Client: The target is a DED domain-containing protein from Bdelloidea, and the sequence I have may be just one domain of it. The binder is a nanobody, numbered straight along its chain.
Target sequence: MTRSDFKLRTLLLEIDRHLTNVDRQRLCFLIGCEDVPRRLLDIIAKDGSAPMTDIWEALFDRRKITINNVNYLIERLGKIERLDLAELLKNYCPLPFSLSATPSTETRSQTTQRTTMSELFNYHDP
Starting binder: EVQLQASGGGLVQAGGSLRLSCAASRSISEFLLMGWYRQAPGKQRELVASILSSGSTYYPDSVKGRFAISRDNAENTVYLQMNSLKPEDTAVYYCNTFDRSLESFWGQGTQVTVSS

Modelled complex:
């Protein structure tokens, strides 16, 4: 698992924590069964307190979100009026001029890794 | 670089209250989210409260209704109000922030001890 993949997954957990039950239901309505299996959407529709983790994984599996492009979620969070959560994702993957940038091995000059990568919380809190 | 100073821990009887403070070396308006974690001996660090710049808050079920996180931009400080304390709340409490690059910064811990 790359550091960027871990950062994105950690951020998606924080987003889920801050979604209300109604937010989850509205978000799943916008996602729809063409993008995520209906069985997963039905769980949230019946119980808005259910976690979004299976929905996130389905979006990764269907390539609706990737470590380099989370615009799918940014747009939908905006449409359910959770601009604060959309802002979290914008800071993860800011693409100021192009949405067509491909993931590549080309390095960028960034100093984002001055501190240790110490996300020791692989603790799974059921 | 961000420096965080957590304070306000101590010894308290079960049912009592404490307020923890986390003072930041920069304006807390620069942070995307701020949180409090705790770690008891032999256990993993766990989140007990988080707050977004919007004021949106989260609490796990173990502390919901008893703990309240708040922020004061003028004091450059994040607070954790802990009420109805239980011996199970005994831990070292840490504050944490994420900046706009999603780098995390941790404060020193403050010990909270709840006696029965």
């Amino acid at each position: 698992m790359t550091r960027s993949d871990f950062k994105l997954r950690t951020l998606l957990l924080e987003i889920d924590r801050h979604l209300t039950n109604v937010d989850r239901q509205r978000l799943c309505f916008l996602i729809g069964c063409e993008d995520v299996p209906r069985r997963l959407l039905d769980i949230i529709a019946k119980d808005g307190s259910a976690p979004m983790t299976d929905i996130w994984e389905a979006l990764f599996d269907r390539r609706k979100i990737t470590i380099n492009n989370v615009n799918y979620l940014i747009e939908r969070l905006g449409k359910i009026e959770r601009l604060d959560l959309a802002e979290l994702l914008k800071n993860y993957c800011p693409l100021p001029f192009s949405l067509s940038a491909t993931p590549s091995t080309e390095t960028r000059s960034q100093t984002t890794q001055r501190t240790t990568m110490s996300e020791l919380f692989n603790y799974h809190d059921p | 670089e961000v420096q965080l100073q957590a304070s306000g821990g101590g010894l308290v009887q079960a049912g009592g209250s404490l307020r923890l403070s986390c003072a930041a070396s920069r304006s807390i308006s620069e942070f995307l989210l701020m949180g409090w974690y705790r770690q008891a001996p032999g256990k993993q660090r766990e989140l007990v409260a988080s707050i977004l710049s919007s004021g949106s808050t989260y609490y796990p079920d173990s502390v919901k209704g008893r703990f309240a996180i708040s922020r004061d931009n003028a004091e450059n400080t994040v607070y954790l109000q802990m009420n109805s304390l239980k011996p199970e709340d005994t831990a070292v409490y840490y504050c944490n922030t994420f900046d706009r690059s999603l780098e995390s910064f941790w404060g020193q811990g403050t010990q909270v001890t709840v006696s029965s």
Where does the binder sit?

Consultant: On a mostly helical face. K7, L11, E14, R17 and H18 line one side; D84, L85, E87, L88 and N91 line the other, running into a loop with Y92, C93 and L95. So the site mixes greasy leucines with both acids and bases. Everything here, poses and outcomes alike, is computed from modelled interfaces; no experiment stands behind it.

In the starting model, the binder's CDR1 puts L32 on L88 and N91, and L33 on E14. Framework L47 rests on R17. In CDR2, S50, L52, S54, S56 and Y58 cover H18, D84 and their neighbours. In CDR3, R100 pairs with E87, L102 rests on L11 and Y92, and E103 pairs with R3 and K7.

Client: Trial 1 is L52S+F98N+L102E. What's the predicted binding verdict?

Consultant: L52 in CDR2 packs against H18 and D84, and L102 in CDR3 against L11 and Y92. F98 has no steady contact with the target. The verdict is unfavorable: far weaker predicted binding, so the starting design remains the baseline. The model finds no dependable placement for the variant. A likely factor is that two greasy side chains give way to polar or charged ones, though the three swaps can't be separated.

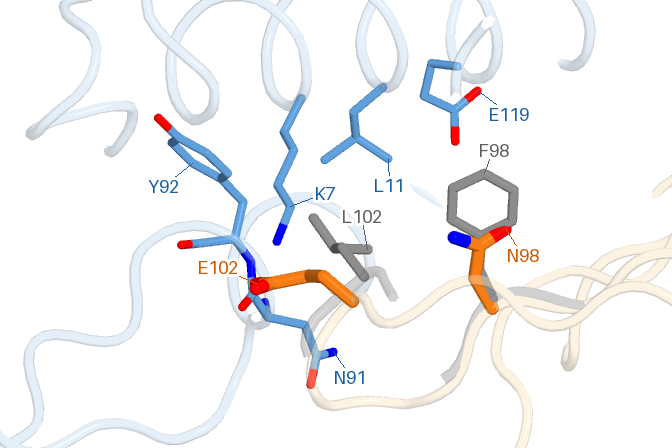
Close-up of L102E and F98N, with the old side chains gray, the new ones orange, and target residues K7, L11, N91 and Y92 in blue. Dashes in these pictures mark polar contacts in a single prediction; some don't hold up in repeat predictions, and the text doesn't count them.

Client: Trial 2 is L52R+Y58E+R100S. Is that variant a weaker or stronger partner for the target?

Consultant: L52 is on H18 and D84, Y58 in CDR2 lies over R17 and H18, and R100 in CDR3 holds a salt bridge to E87 while packing on N91. Weaker, by prediction, and the baseline stays. The binder settles in a different pose, where R52 lies along L83, D84 and E87, and S100 reaches nothing steadily. E58 ends up near D84, and two negative charges side by side probably hurt, but the share of each swap is unknown.

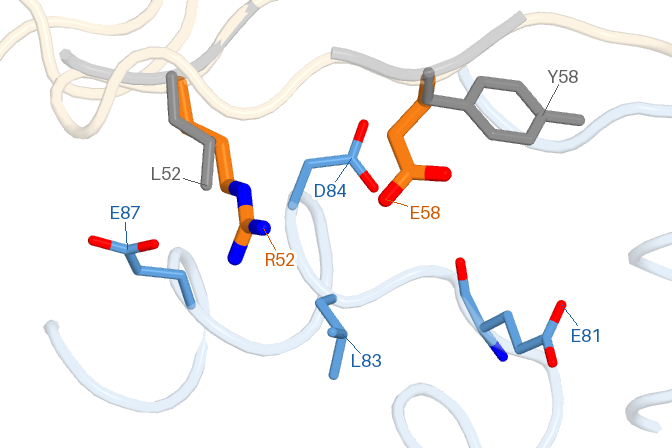
Close-up of L52R and Y58E, with the old binder laid onto the new pose and target residues L83, D84 and E87 shown.

Client: Trial 3 is S56L+S101Q+E103D. Does it improve predicted binding?

Consultant: S56 in CDR2 hydrogen-bonds to H18 and R82. In CDR3, S101 only grazes K7, while E103 forms salt bridges with R3 and K7. No, the model makes binding far worse, and the baseline is unchanged. No reliable pose emerges, so there are no new contacts to read. Leucine's side chain can't hydrogen-bond as serine's does, which may matter at 56. D103 keeps the negative charge, so charge loss isn't the explanation there.

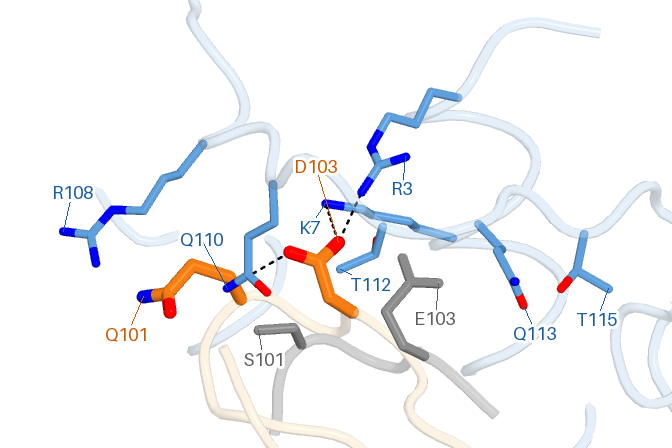
Close-up of E103D and S101Q near target residues R3 and K7.

Client: If you try L33Y+F98L+S101G in trial 4, what outcome for binding do you anticipate?

Consultant: L33 in CDR1 packs on E14, F98 has no lasting contact, and S101 barely meets K7. The prediction is a decline, a plain one rather than a large one, and the baseline holds. The variant's position on the target can't be trusted. Tyrosine is bulkier than leucine and may fit poorly beside E14, but the other two swaps could share the blame.

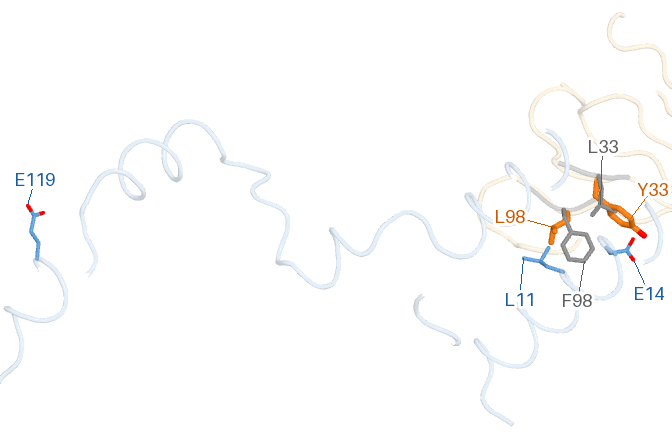
Close-up of L33Y and F98L, with target residues L11 and E14 shown.

Client: Trial 5 is a single swap, S104E. Say what it does to the interaction with the target.

Consultant: S104, late in CDR3, has no steady target contact. The swap tightens the modelled interaction by a plain margin, so S104E is carried forward into the new baseline. E104 itself still makes no steady contact. The pose shifts, and L52 now also packs on L88. That is a small gain in greasy contact, but the contacts don't show how a residue at 104 brings it about.

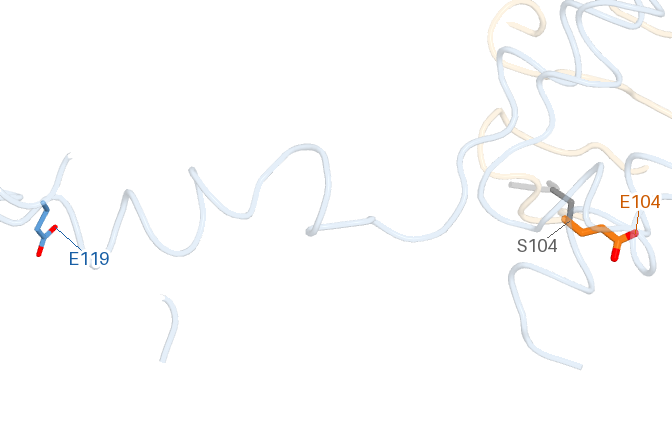
Close-up of S104E, with target residue E119 shown.

Client: Trial 6 is S56G on that baseline. What's the predicted verdict?

Consultant: S56 now hydrogen-bonds to H18. The verdict is unfavorable, with far weaker predicted binding, and the S104E design stays the baseline. No settled pose is found. This is a lone swap, so the loss belongs to position 56. Glycine has no side chain to offer a hydrogen bond, which is the likeliest reason.

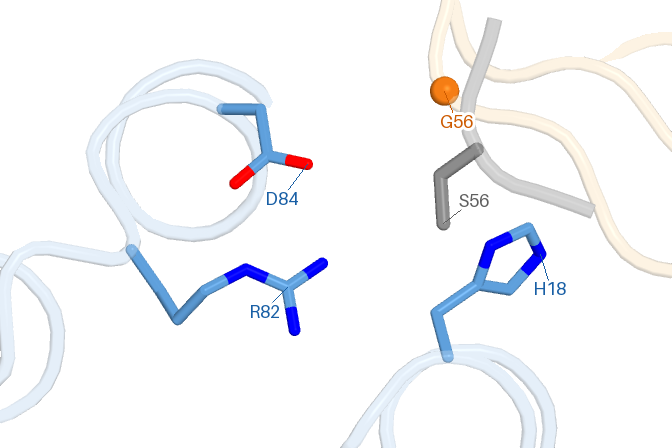
Close-up of S56G, with target residues H18, R82 and D84 shown.

Client: Trial 7 is L32Y+S50L+S54G. Weaker or stronger partner?

Consultant: L32 in CDR1 packs on L88 and N91. In CDR2, S50 hydrogen-bonds to E14 and H18, and S54 both hydrogen-bonds to D84 and packs on it. Much weaker, the model suggests, and the baseline stays. The variant can't be placed with confidence. Neither L50 nor G54 has a side chain able to replace those hydrogen bonds, a plausible cause, though L32Y is also in play.

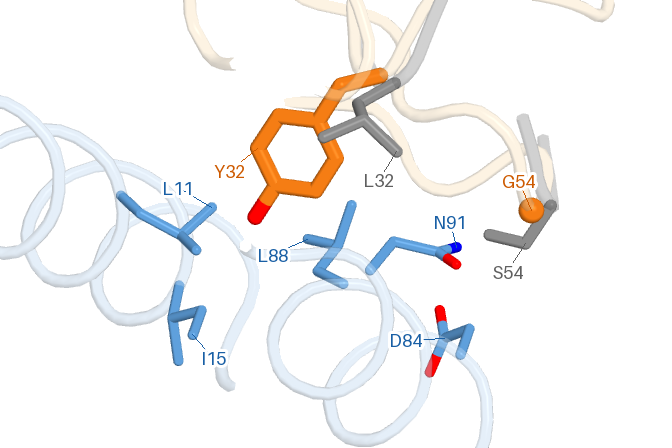
Close-up of L32Y and S54G laid onto the earlier pose, with target residues D84, L88 and N91 shown.

Client: Trial 8 is L32Y+S50G+S54W. Does it improve predicted binding?

Consultant: The old residues are the same: L32 on L88 and N91, S50 bonded to E14 and H18, S54 on D84. No, predicted binding is far worse, and nothing is carried forward. Again the pose is unreliable. G50 gives up the side chain that reaches E14 and H18, and that may contribute; W54 and Y32 can't be judged separately.

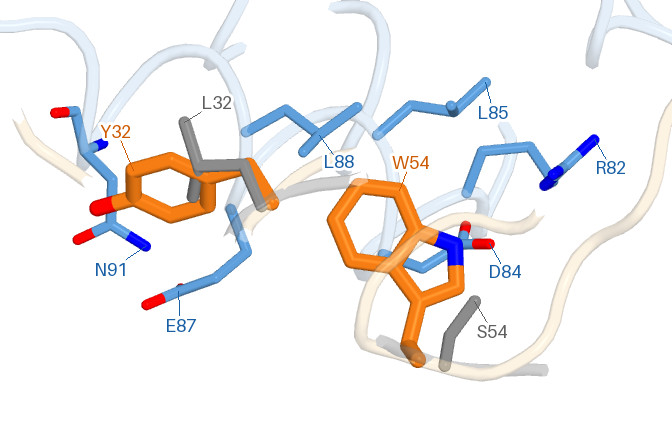
Close-up of S54W and L32Y laid onto the earlier pose, with target residues D84, E87, L88 and N91 shown.

Client: If you try L32K+S50T+S54D in trial 9, what do you anticipate?

Consultant: The same three contacts are at stake: L32's packing on L88 and N91, S50's hydrogen bonds to E14 and H18, and S54's hold on D84. A steep decline is predicted, and the baseline stands. The model offers no trustworthy pose. D54 would put a negative charge where serine meets the acid D84, a likely clash of like charges, but K32 also trades a greasy side chain for a charged one.

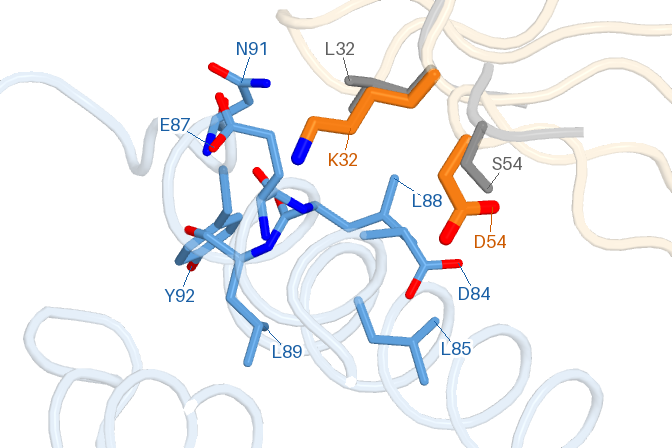
Close-up of L32K and S54D laid onto the earlier pose, with target residues D84, L88 and N91 shown.

Client: Trial 10 is T57Y alone. Say what it does to the interaction.

Consultant: T57 in CDR2 touches H18 only lightly. Nothing notable: the modelled interaction holds at about the same strength, and the swap isn't adopted. Y57 also meets H18 only lightly, while the pose shifts and F98 loses packing on T10. The larger aromatic ring seems to find little extra surface here.

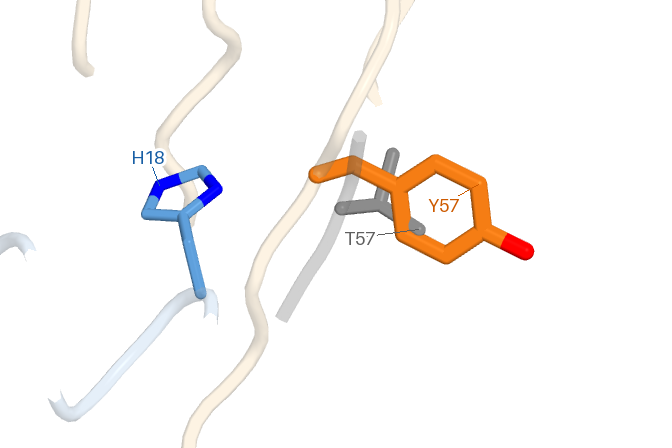
Close-up of T57Y beside target residue H18.

Client: Trial 11 is S50T on its own. What's the predicted verdict?

Consultant: S50 hydrogen-bonds to E14 and H18. The verdict is unfavorable, with plainly weaker predicted binding, so S50 stays in the baseline. Yet T50 keeps both hydrogen bonds and adds packing on E14, and S101 gains packing on L95. The listed contacts don't explain the loss.

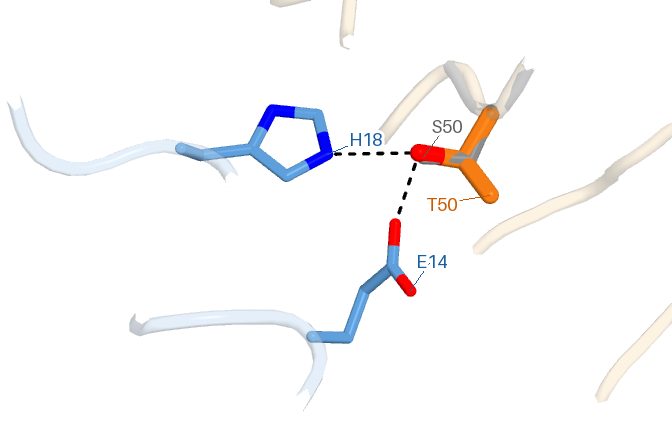
Close-up of S50T, with the old binder laid onto the new pose and target residues E14 and H18 shown.

Client: Trial 12 is S50Q+S101W+L102V. Weaker or stronger partner?

Consultant: S50 bonds to E14 and H18, S101 grazes K7, and L102 packs on K7, L11 and Y92. Much stronger, by prediction, and all three swaps join the baseline. Q50 keeps the hydrogen bonds to E14 and H18. W101 packs on C93, L95, P96 and F97, and its side chain hydrogen-bonds to the backbone of L95. V102 packs on K7, T10, L11 and Y92, while its own backbone hydrogen-bonds to K7.

Elsewhere, S56 trades its bond with H18 for one with D84, S54 keeps only packing there, and F98 gains packing on E14. The broad aromatic surface of W101 against the greasy loop is the likeliest source of the gain, though no trial isolates it.

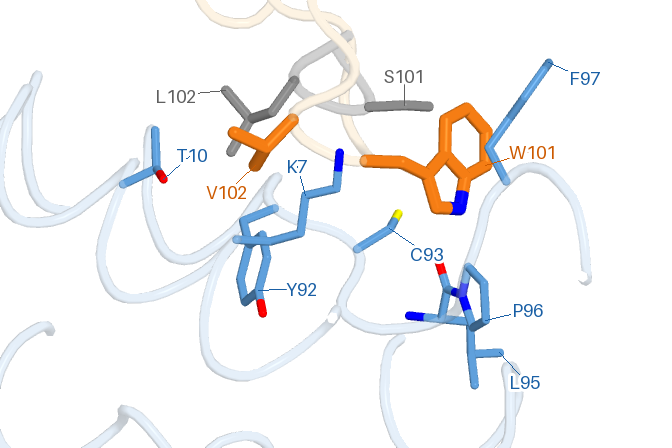
Close-up of L102V and S101W, with target residues K7, Y92, C93, L95, P96 and F97 shown.

Client: Trial 13 is L52Y. Does it improve predicted binding?

Consultant: L52 packs on H18. No, it makes predicted binding far worse, and L52 stays. The model can't settle the variant on the site. With only one swap, the problem lies at 52, where tyrosine's larger, partly polar ring may be a poor fit.

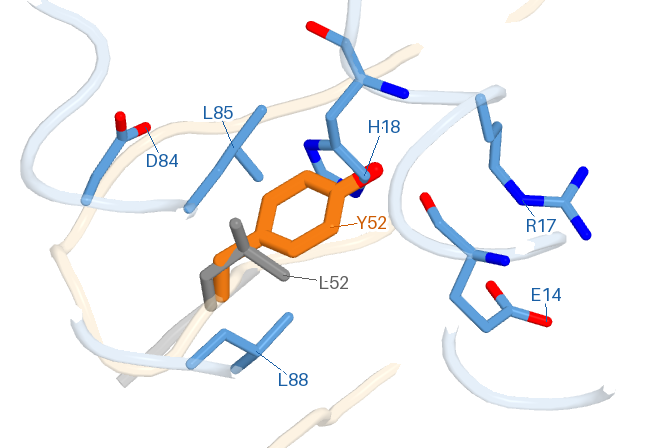
Close-up of L52Y laid onto the earlier pose, with target residues H18, D84, L85 and L88 shown.

Client: If you try Q50F+L52Q+T57N in trial 14, what outcome do you anticipate?

Consultant: Q50 hydrogen-bonds to E14 and H18, L52 packs on H18, and T57 just brushes H18. A large decline is predicted, and the baseline keeps all three. No credible pose results. Phenylalanine's side chain can't supply the hydrogen bonds glutamine makes, a probable part of the loss, although L52Q may matter as much.

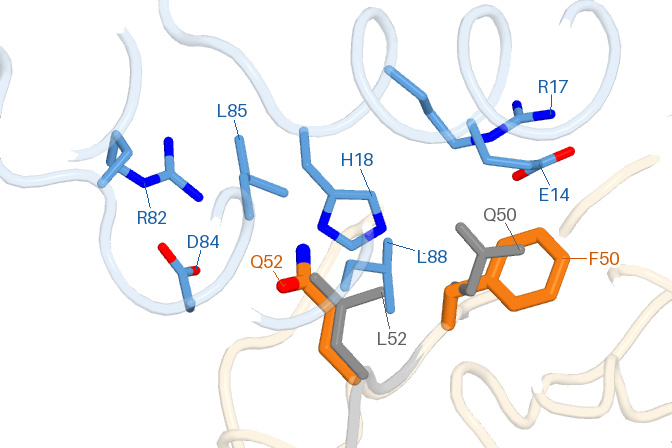
Close-up of L52Q and Q50F laid onto the earlier pose, with target residues E14, H18 and D84 shown.

Client: Trial 15 is L52I+Y58H+F98H. Say what it does to the interaction.

Consultant: L52 is on H18, Y58 on R17 and H18, and F98 on T10 and E14. It loosens the modelled interaction severely, and the baseline stays. Oddly, many contacts survive. I52 packs on H18 and D84, and H58 still covers R17 and H18 while its side chain hydrogen-bonds to R17's backbone. L33 gains L88, and Q50 gains packing on H18. H98 keeps only a faint touch on E14, but that alone doesn't account for so large a loss.

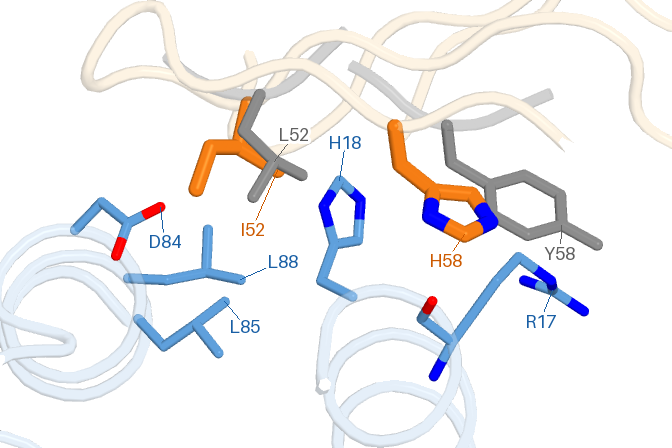
Close-up of L52I and Y58H, with target residues R17, H18 and D84 shown.

Client: Trial 16 is L52F. What's the predicted verdict?

Consultant: L52 still packs on H18. The verdict is unfavorable: far weaker predicted binding, with L52 retained. The variant finds no dependable pose. Phenylalanine is greasy too, so polarity isn't the issue; its greater bulk is the more likely one.

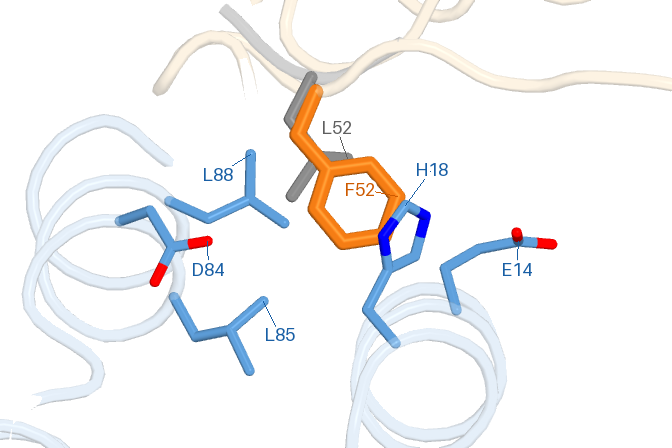
Close-up of L52F laid onto the earlier pose, with target residues H18, D84, L85 and L88 shown.

Client: Trial 17 is R100Y+V102I+E103S. Weaker or stronger partner?

Consultant: R100's side chain now hydrogen-bonds to the backbone of N91; the residue also packs on C93 and pairs with it backbone to backbone. V102 packs on K7, T10, L11 and Y92 and makes its backbone bond to K7. E103 holds a salt bridge to K7. Much weaker, the model indicates, so the baseline is untouched. The new pose is too uncertain to read. S103 has no charge to pair with K7, which probably hurts, but the three swaps are entangled.

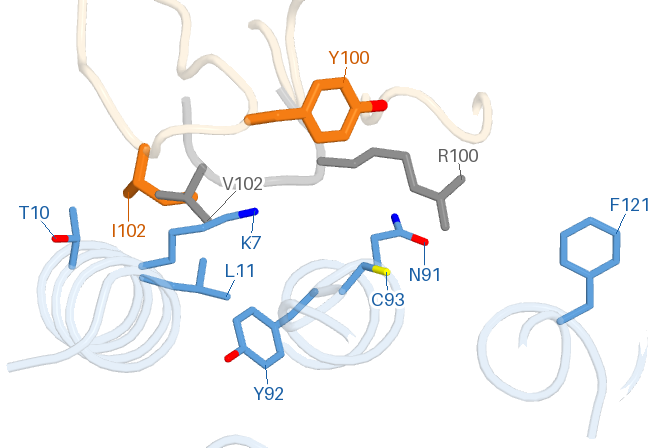
Close-up of V102I and R100Y, with target residues K7, L11, N91, Y92 and C93 shown.

Client: Trial 18 is S53I+F98I+E103D. Does it improve predicted binding?

Consultant: S53 in CDR2 only skims L88, F98 packs on T10 and E14, and E103 pairs with K7. Yes, by a plain margin in the model, and all three swaps enter the baseline. I53 now packs on L88 and N91, and D103 keeps the salt bridge to K7. I98 has no steady contact, so its packing is given up. The greasy side chain at 53 meeting L88 is the likeliest benefit, though the swaps aren't tested apart.

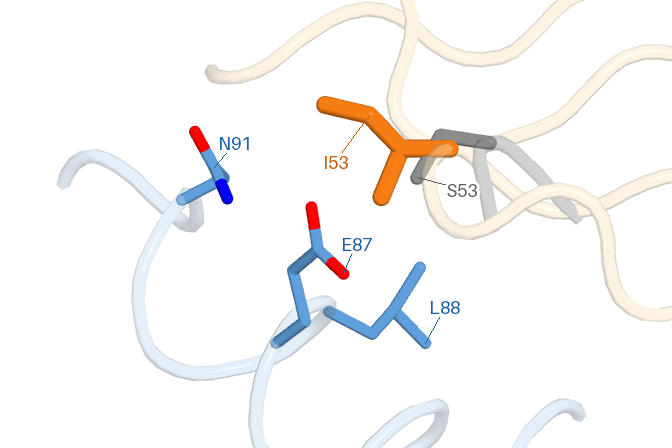
Close-up of S53I, with target residues E87, L88 and N91 shown.

Client: Which design comes out on top?

Consultant: The trial 18 design, predicted to bind far better than the start. It carries S50Q, S53I, F98I, S101W, L102V, E103D and S104E.
Final binder: EVQLQASGGGLVQAGGSLRLSCAASRSISEFLLMGWYRQAPGKQRELVAQILISGSTYYPDSVKGRFAISRDNAENTVYLQMNSLKPEDTAVYYCNTIDRWVDEFWGQGTQVTVSS

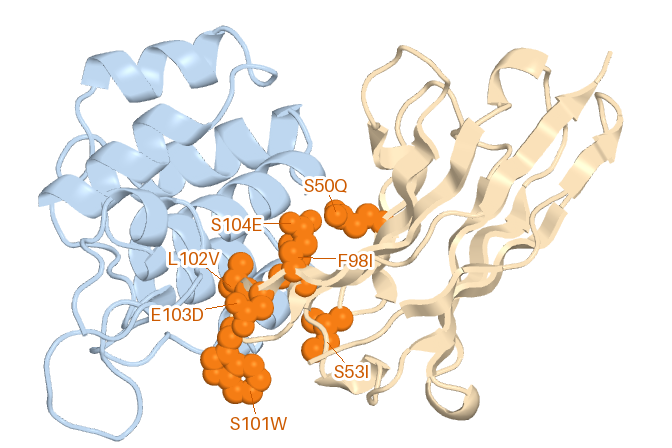
The whole final complex, with the target pale blue, the binder pale orange, and the side chains that differ from the start as orange spheres.

Client: So what does this target want from a binder?

Consultant: The predictions favor leucine at 52, beside H18. Tyrosine and phenylalanine each fail there alone, and serine, arginine, glutamine and isoleucine all sit in losing combinations. They also favor a small hydrogen-bonding residue at 56, since glycine alone is costly. At 50, glutamine reaches E14 and H18 in the best design, but threonine shows that keeping those bonds isn't enough.

Around L88 and N91, greasy side chains at 32 and 53 look suitable. For the loop at C93 and L95, a large aromatic at 101 looks promising, with a compact greasy residue at 102 beside K7 and Y92. At 103, an acid suits K7: aspartate works in the final design, though it also appears in a losing trio. Those readings stay tentative because the swaps came together.

What to avoid is acid near D84, as E58 and D54 suggest, and loss of the polar side chains at 50 and 56. Positions 57 and 104 touch little or nothing, yet S104E is still predicted to help, so contacts alone don't tell the whole story.